# Designing a minibinder against an Emalynvirus helix-turn-helix protein

A helical surface that mixes leucines and isoleucines with glutamates, lysines and arginines poses a chemical problem: a binder must cover the nonpolar side chains without leaving the neighboring charges stranded away from water. Here that surface belonged to a helix-turn-helix DNA binding domain protein from Emalynvirus, and the binder was an 83-residue helical miniprotein. All structures and outcomes below were predicted by computer, without experimental confirmation.

Target sequence: MEERTRAHTILREAFSATPHDISAYDLYDLVVNRRGISETTYRKAKKDMCLKSYRVGKKWYIKNPEKNIVTSLEDDIEKALIPLARGVEWEDFLSATKIALKRVRAL

Starting binder: SGKSPDEILDEIIEETFDASAQAGKEVKATDSPAEKERIQNRLISSYQENIERARKVSPSAFRIVSPLVRILLAGFKIFMANN

Backbone model:
Amino acid sequence: MEERTRAHTILREAFSATPHDISAYDLYDLVVNRRGISETTYRKAKKDMCLKSYRVGKKWYIKNPEKNIVTSLEDDIEKALIPLARGVEWEDFLSATKIALKRVRAL
Amino acid sequence: SGKSPDEILDEIIEETFDASAQAGKEVKATDSPAEKERIQNRLISSYQENIERARKVSPSAFRIVSPLVRILLAGFKIFMANN
């Protein structure tokens, strides 16, 4: 239980220290070899945090969870904004966004 | 400090909109593509700083500021493409 909580903290610190994805090798080395978390606990902690992996060639990477959420949402927002932003002055976009934010926060 | 988390969040939001408005004024005031790129890079840096400030305040502040910054950046890129 405490080792699993410590593993979560180590993983959050690692991803907070960089905006980039981390190689699977470097993350394993940090958490298991350098910080002494058991491989079993490391694997469970990655699953708990829903960390996603991907491959480039023969190398594996772990997506930075803050980057993953933000990247996908940013792409979706850009696609939705293109038809709305054409012909809209920047100041009007800012004003509308400020009003929308006030309304969302009041809910 | 003497400020509540909500007061700090309000300051972060206000500073974010103020920086965005100032960047727009500066872009309109120059014909230099190099100057426009410097203005955009400075705005992006201020957005990143404000996301980190919100993260230090609370998880709820982060959940407000992070999407706000992403919306504003997407809109600014469209503005830049038209200017």

Initially, binder helix 1 lay along the target's Trp90, Leu94, Thr97, Lys98 and Leu101, with salt bridges at either end. Binder helix 3 met the target's Ile77, Glu78, Ile82 and Ala85, as well as Trp90, Thr97 and Leu101. Each variant carried two replacements and was compared with the parent sequence, the best design up to that point.

## 1. I64L and P67F

In binder helix 3, Ile64 only grazed the target's Leu101 and Arg105, and Pro67 made no lasting contact. I64L and P67F likely made the binder tighter, and this variant became the parent sequence.

The pose shifted. Leu64 rested against target Leu101, Val104 and Arg105, while Phe67 reached target Glu74, Ile77, Leu101 and Val104. Both replacements plausibly helped bury nonpolar surface, and removing proline may also have steadied the helix.

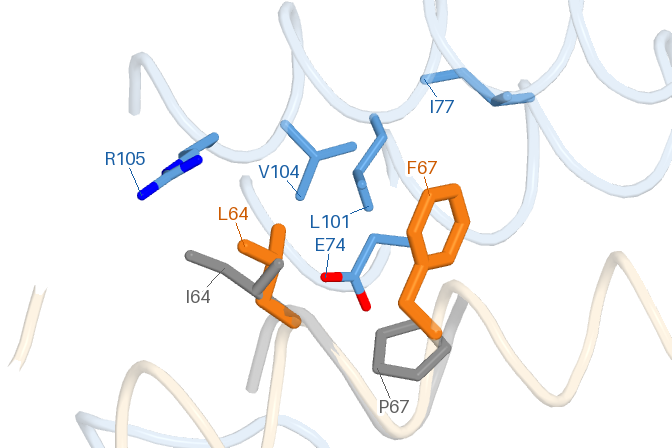
P67F and I64L near target Glu74, Ile77, Leu101, Val104 and Arg105, with old side chains gray, new ones orange and target residues blue. Here and below, any dashes link polar atoms that lie close in one sampled model; the text goes by what most predictions agree on, which may be fewer bonds.

## 2. F67M and L72K

The binder's Phe67 now bridged two target helices, and its Leu72 lay against target Thr97. With F67M and L72K in place, the binder was predicted to underperform the parent sequence by a wide margin.

No reliable pose emerged. Losing the ring or introducing a charge into a packed position could each have been responsible.

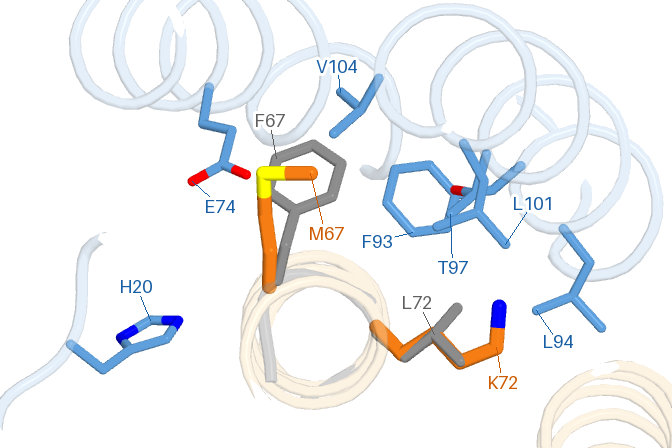
F67M and L72K laid onto the parent's pose, near target Glu74, Phe93, Thr97, Leu101 and Val104.

## 3. K28R and F67N

Lys28, in binder helix 1, formed salt bridges with target Glu89 and Glu91, while binder Phe67 covered the patch around target Ile77. With K28R and F67N, the modelled binder appeared to hold the target less tightly.

Arg28 kept both salt bridges, but Asn67 found no stable partner and the pose moved. A small polar amide was probably a poor substitute for the ring.

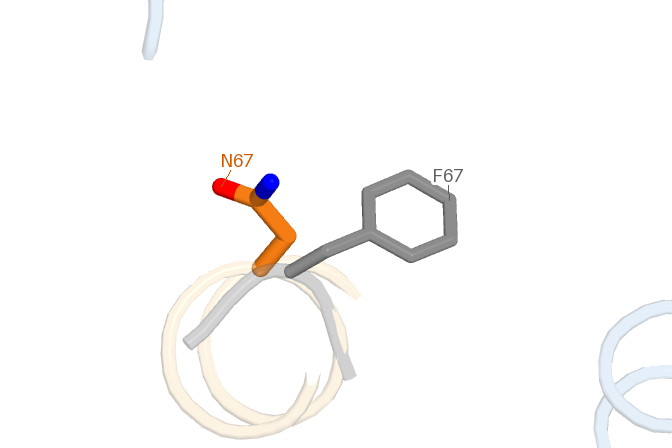
F67N with the old binder laid onto the new pose, with no target residue near enough to draw.

## 4. L9N and S66V

Binder Leu9, in helix 1, leaned on target Arg105; Ser66, in helix 3, had no regular partner. L9N and S66V likely left binding neither tighter nor looser, and the parent sequence was kept.

Asn9 scarcely reached Arg105, whereas Val66 met target Tyr54. A small loss and a small gain may have cancelled.

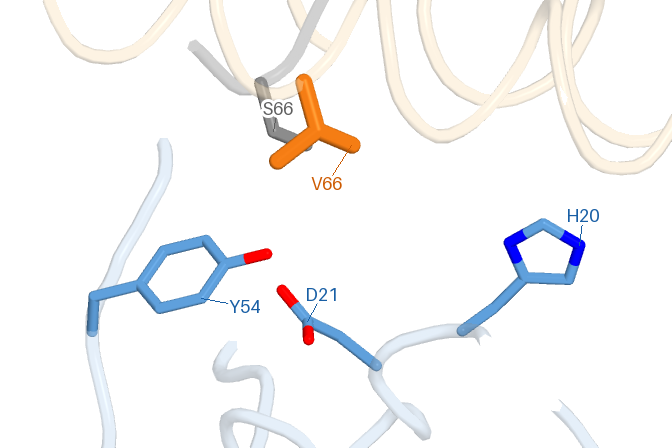
S66V near target His20, Asp21 and Tyr54.

## 5. R55Y and N82Y

Arg55, in binder helix 2, brushed target Ser23, and Asn82, near the binder's C-terminus, brushed target Arg86. With R55Y and N82Y, the binder matched the parent sequence in the predictions and was not adopted.

Tyr55 made no persistent contact. Tyr82 lay against Arg86 and hydrogen-bonded to it, but an exposed hydrogen bond competes with water and may have been worth little.

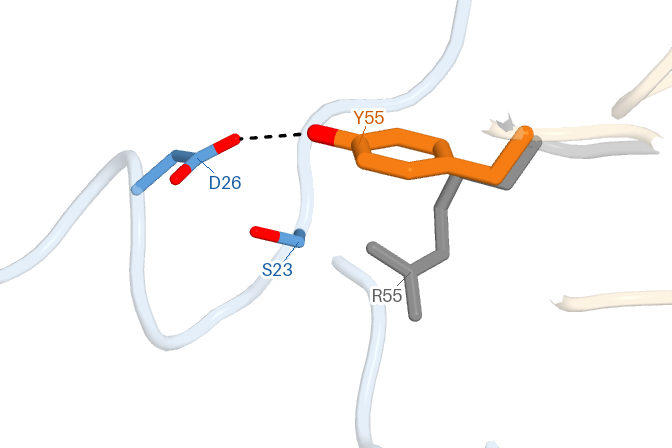
R55Y near target Ser23 and Asp26.

## 6. L9Y and A21M

In binder helix 1, Leu9 contacted target Arg105, and Ala21 lightly touched target Trp90 and Leu94. With L9Y and A21M, the binder appeared to bind less tightly in the model.

Tyr9 stayed on Arg105, and Met21 reached target Glu91 and Leu94. Although two salt bridges formed elsewhere, the pose shifted and binder Leu64 lost its packing on target Leu101, Val104 and Arg105. The added bulk may have levered the binder away from that patch.

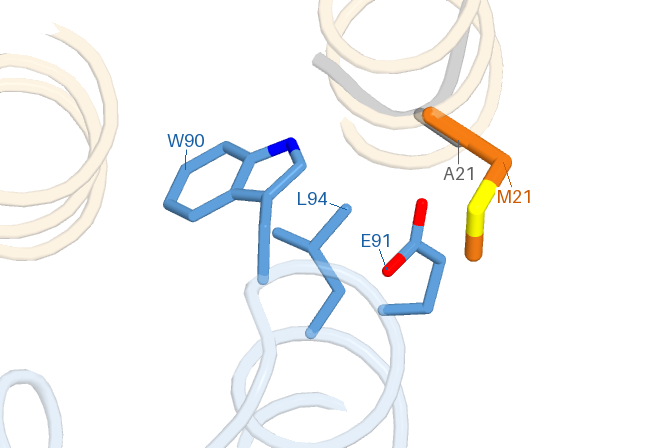
A21M near target Trp90, Glu91 and Leu94.

## 7. F17L and S20T

Phe17, in binder helix 1, spread over target Leu94, Thr97, Lys98 and Leu101. Binder Ser20 touched Leu94 and made a backbone hydrogen bond with target Trp90. F17L and S20T likely made the binder much looser.

The variant could not be placed with confidence. Threonine's extra methyl might have crowded a close approach, or leucine might have fitted poorly; the pairing left the cause open.

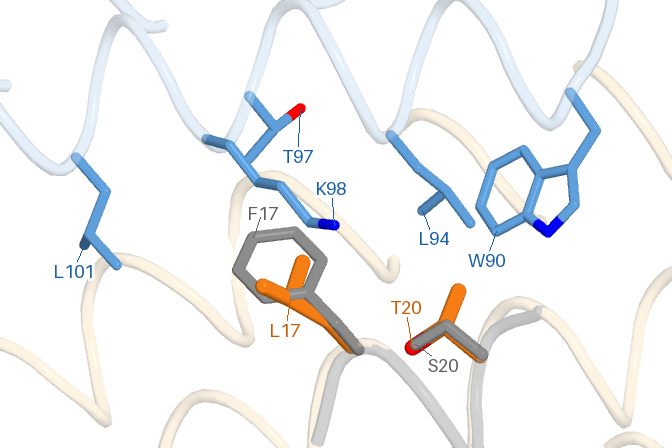
F17L and S20T laid onto the parent's pose, near target Trp90, Leu94, Thr97, Lys98 and Leu101.

## 8. K28N and R70Y

Binder Lys28 paired with target Glu89 and Glu91, and Arg70, in binder helix 3, with target Glu78. Carrying K28N and R70Y, the binder was computed to underperform the parent sequence.

In a shifted pose, Asn28 lost touch with the target, while Tyr70 met target Ile77 and hydrogen-bonded to the backbone of target Glu74. These contacts apparently did not repay the removal of two positive charges facing acidic residues.

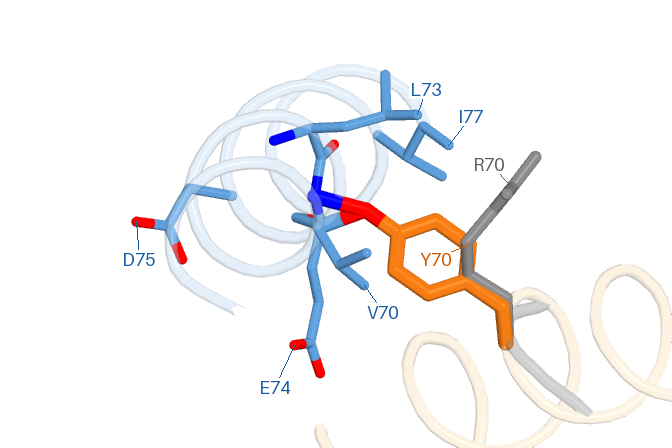
R70Y near target Val70, Leu73, Glu74, Asp75 and Ile77.

## 9. F17M and N82F

The binder's Phe17 covered the target from Leu94 to Leu101, and its Asn82 just reached target Arg86. With F17M and N82F, predicted binding was less tight.

Met17 retained only Leu94, and Phe82 hardly engaged Arg86. Packing lost with little in return, including binder Leu9 on target Arg105, was a plausible cause.

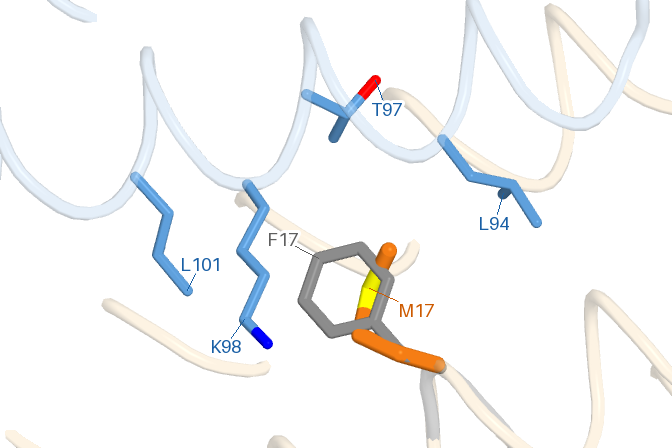
F17M near target Leu94, Thr97, Lys98 and Leu101.

## 10. L68K and L72G

Leu68 and Leu72, a turn apart in binder helix 3, rested on target Leu101 and Thr97, respectively. L68K and L72G likely loosened binding greatly.

No dependable pose was found. Lysine would bring a charge against a nonpolar partner, and glycine would both leave a gap and weaken the helix, so either could have contributed.

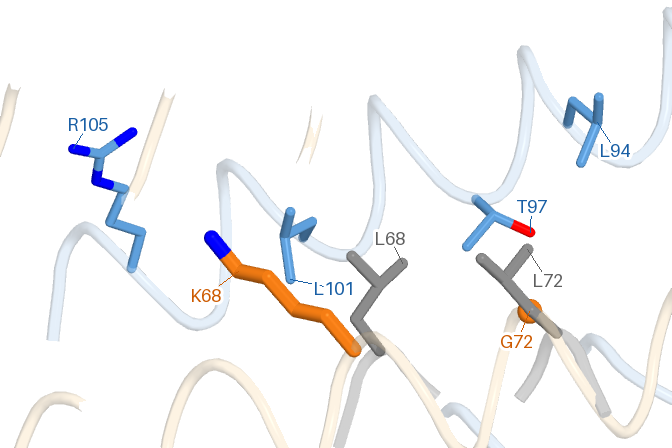
L68K and L72G laid onto the parent's pose, near target Leu94, Thr97, Leu101 and Arg105.

## 11. A74E and F76L

Farther along binder helix 3, Ala74 touched target Ile82, and Phe76 touched target Trp90. With A74E and F76L, the binder was predicted to outperform the parent sequence and took its place.

Binder Glu74 and Leu76 kept those same partners, while some packing elsewhere on target Ile82 and Thr97 disappeared. The contacts did not explain the improvement.

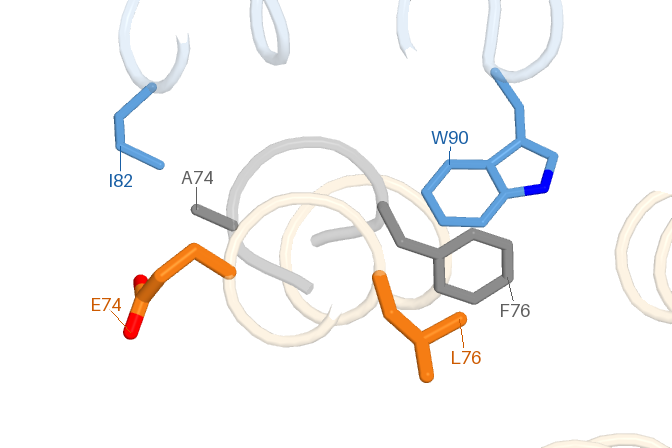
A74E and F76L beside target Ile82 and Trp90.

## 12. D6H and E52L

Asp6, in binder helix 1, skimmed target Arg105, and Glu52, in helix 2, hydrogen-bonded to target Tyr61. With D6H and E52L, the modelled binder appeared to bind just as tightly, so the parent sequence stayed.

His6 lay against Arg105 and hydrogen-bonded to it. Leu52 had no steady partner, and other packing on target Val56 and Tyr61 was lost, perhaps offsetting that gain.

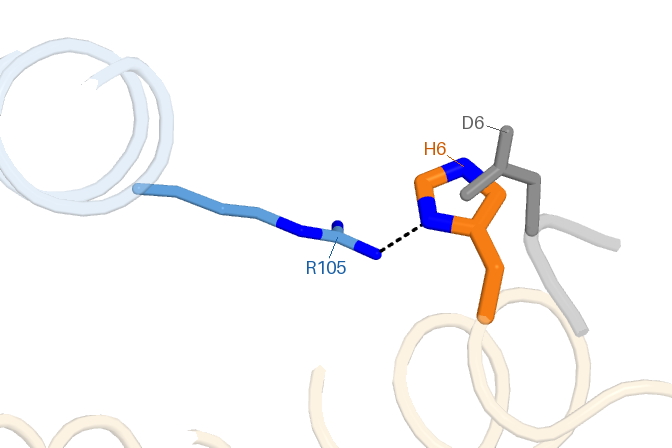
D6H beside target Arg105.

## 13. F17K and R55K

Binder Phe17 contacted target Leu94, Thr97 and Lys98; binder Arg55 now had no consistent contact. F17K and R55K likely made the binder neither tighter nor looser and were not carried forward.

Lys17 touched only Lys98, and Lys55 grazed target Val56. New salt bridges, from binder Asp6 to target Arg105 and binder Glu14 to target Lys98, may have compensated. The ring at position 17 therefore seemed dispensable in this background.

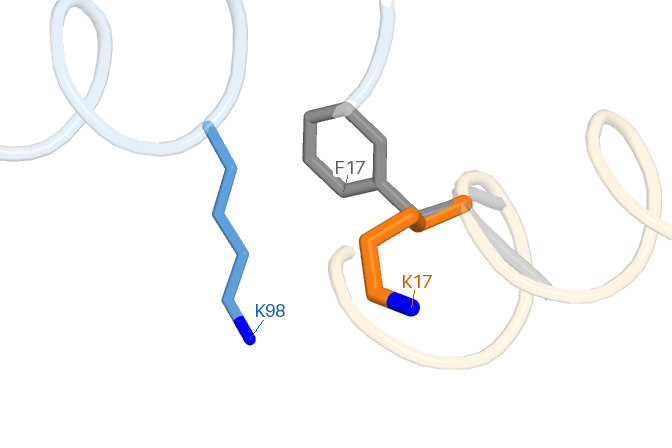
F17K beside target Lys98.

## 14. I44D and R70L

Ile44, in binder helix 2, lightly touched target Val56 and Gly57. Binder Arg70 lay on target Tyr54 and formed a salt bridge with target Glu74. With I44D and R70L, the binder fell far short of the parent sequence in the predictions.

The pose shifted, and Asp44 made no stable contact. Leu70 touched target Glu74 but could not balance its charge, and binder Arg63 also lost its salt bridge there. Leaving that glutamate unpaired was probably costly, although Asp44 may have shared the blame.

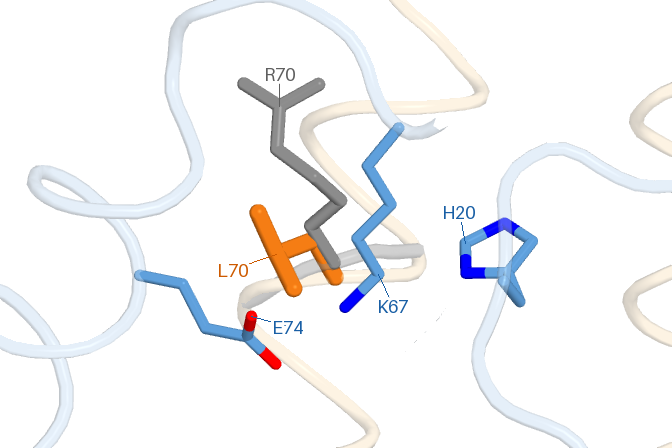
R70L near target His20, Lys67 and Glu74.

## 15. F62M and V69I

In binder helix 3, Phe62 rested on target Tyr61 and Val69 on target Val56. With F62M and V69I, the binder appeared to bind more tightly in the model and became the parent sequence.

Met62 lay against target His20, and Ile69 kept Val56. Binder Pro59, Arg70 and Ile71 gained contacts with target Pro19, Lys63 and Leu81, respectively. Flexible methionine and slightly larger isoleucine may together have allowed a closer fit along the target's loop and strands.

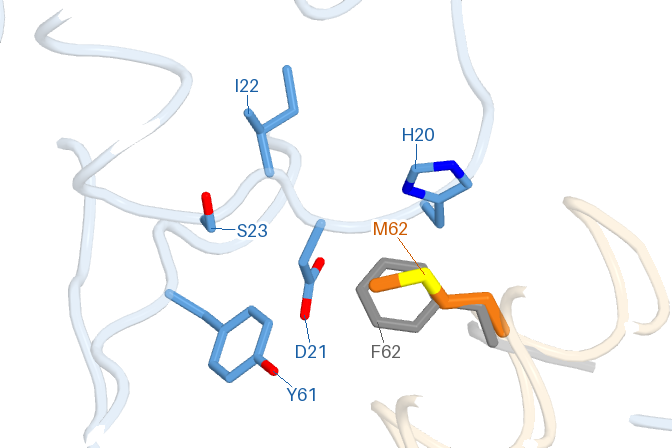
F62M near target His20, Asp21, Ile22, Ser23 and Tyr61.

## 16. D6Y and G75V

Binder Asp6 barely reached target Arg105, and Gly75, in helix 3, sat just within reach of target Ala85, Trp90 and Phe93. D6Y and G75V likely made the binder far looser.

Tyr6 and Val75 packed against those respective partners, yet distant contacts with target Pro19, Lys59 and Tyr61 vanished. A branched side chain in the space left by glycine may have acted as a wedge, though its effect was not separated from that of Tyr6.

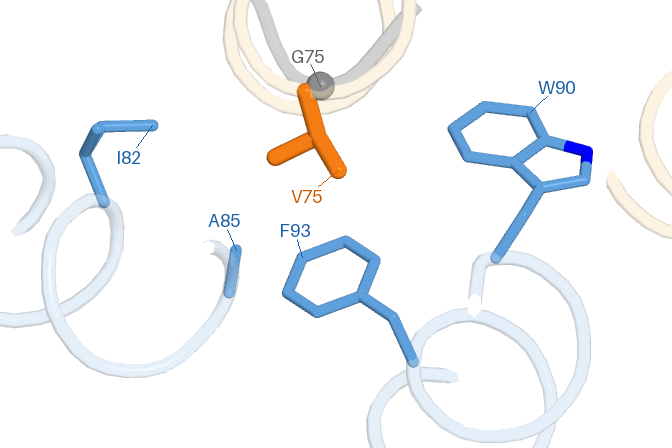
G75V near target Ile82, Ala85, Trp90 and Phe93.

## 17. M62F and F67I

Binder Met62 contacted target His20, while Phe67 spanned target Glu74, Ile77, Glu78, Leu101 and Val104. With M62F and F67I, the binder was predicted to underperform the parent sequence badly.

Phe62 found no lasting partner, and Ile67 kept only target Glu74. Isoleucine, although hydrophobic, probably lacked the reach to bridge the two target helices.

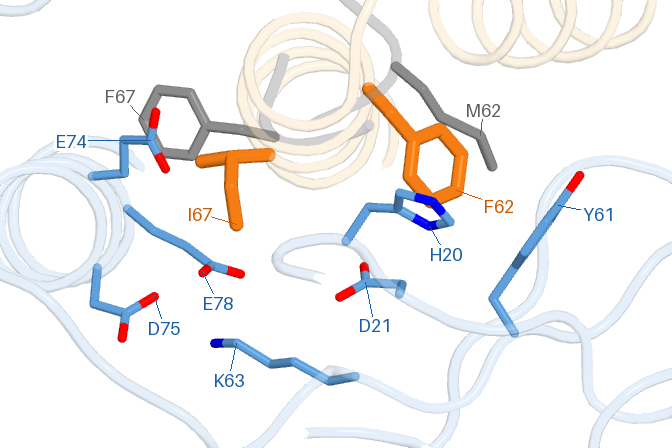
F67I and M62F near target His20, Tyr61, Glu74 and Glu78.

## 18. F67I and R70L

Beside the bridging Phe67, binder Arg70 formed salt bridges with target Asp21, Glu74 and Glu78, despite lying near the like-charged target Lys63. With F67I and R70L, computed binding was much less tight.

Ile67 merely brushed target Val70 and Glu74, and Leu70 touched only that glutamate. Binder helix 2 also lost packing on the target's strands. The variant presumably suffered from giving up both nonpolar burial and charge pairing.

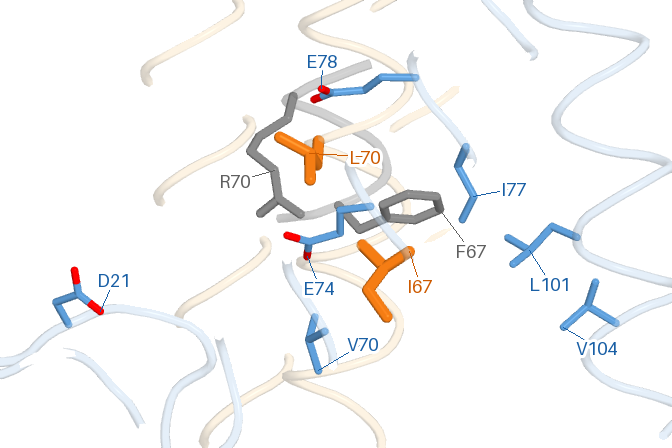
R70L and F67I near target Asp21, Val70, Glu74, Ile77, Glu78, Leu101 and Val104.

## What the target favored

The best design was variant 15, which carried I64L, P67F, A74E, F76L, F62M and V69I. It was predicted to bind far better than the start, with a confidently modelled interface.

Final binder: SGKSPDEILDEIIEETFDASAQAGKEVKATDSPAEKERIQNRLISSYQENIERARKVSPSAMRLVSFLIRILLEGLKIFMANN

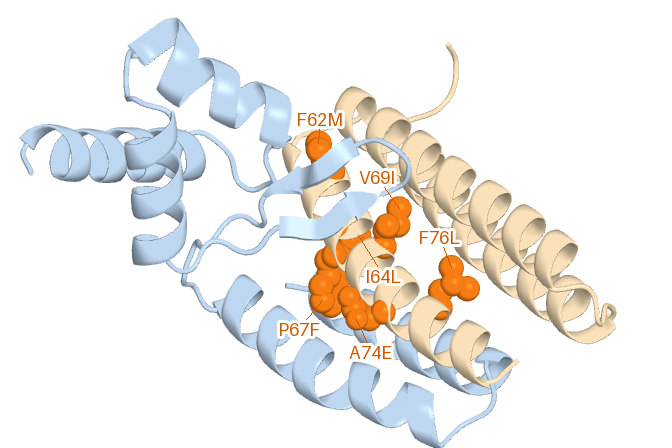
The final complex, with the target pale blue, the binder pale orange and side chains that differ from the start as orange spheres.

Because replacements came in pairs, the lessons for individual positions remained inferences. The predictions most consistently favored a large aromatic side chain at binder position 67, spanning target Ile77, Leu101 and Val104, and a long positive one at position 70, facing target Asp21, Glu74 and Glu78. Every variant that removed Phe67 or Arg70 fared worse.

Around these, the predictions favored leucines at binder positions 64, 68 and 72, nonpolar side chains at 76 and 79 against target Trp90, and Met62 with Ile69 toward target His20 and Val56. In binder helix 1, they supported a positive residue at 28 for target Glu89 and Glu91. Phe17 packed broadly, although one variant tolerated lysine there.

The changes to avoid, on these predictions, were charge or glycine in place of the helix 3 leucines, and extra bulk at the close approaches of binder Ser20, Ala21 and Gly75. New contacts at peripheral binder positions 6 and 82 brought no net predicted gain, and added local packing often came with losses elsewhere in the interface.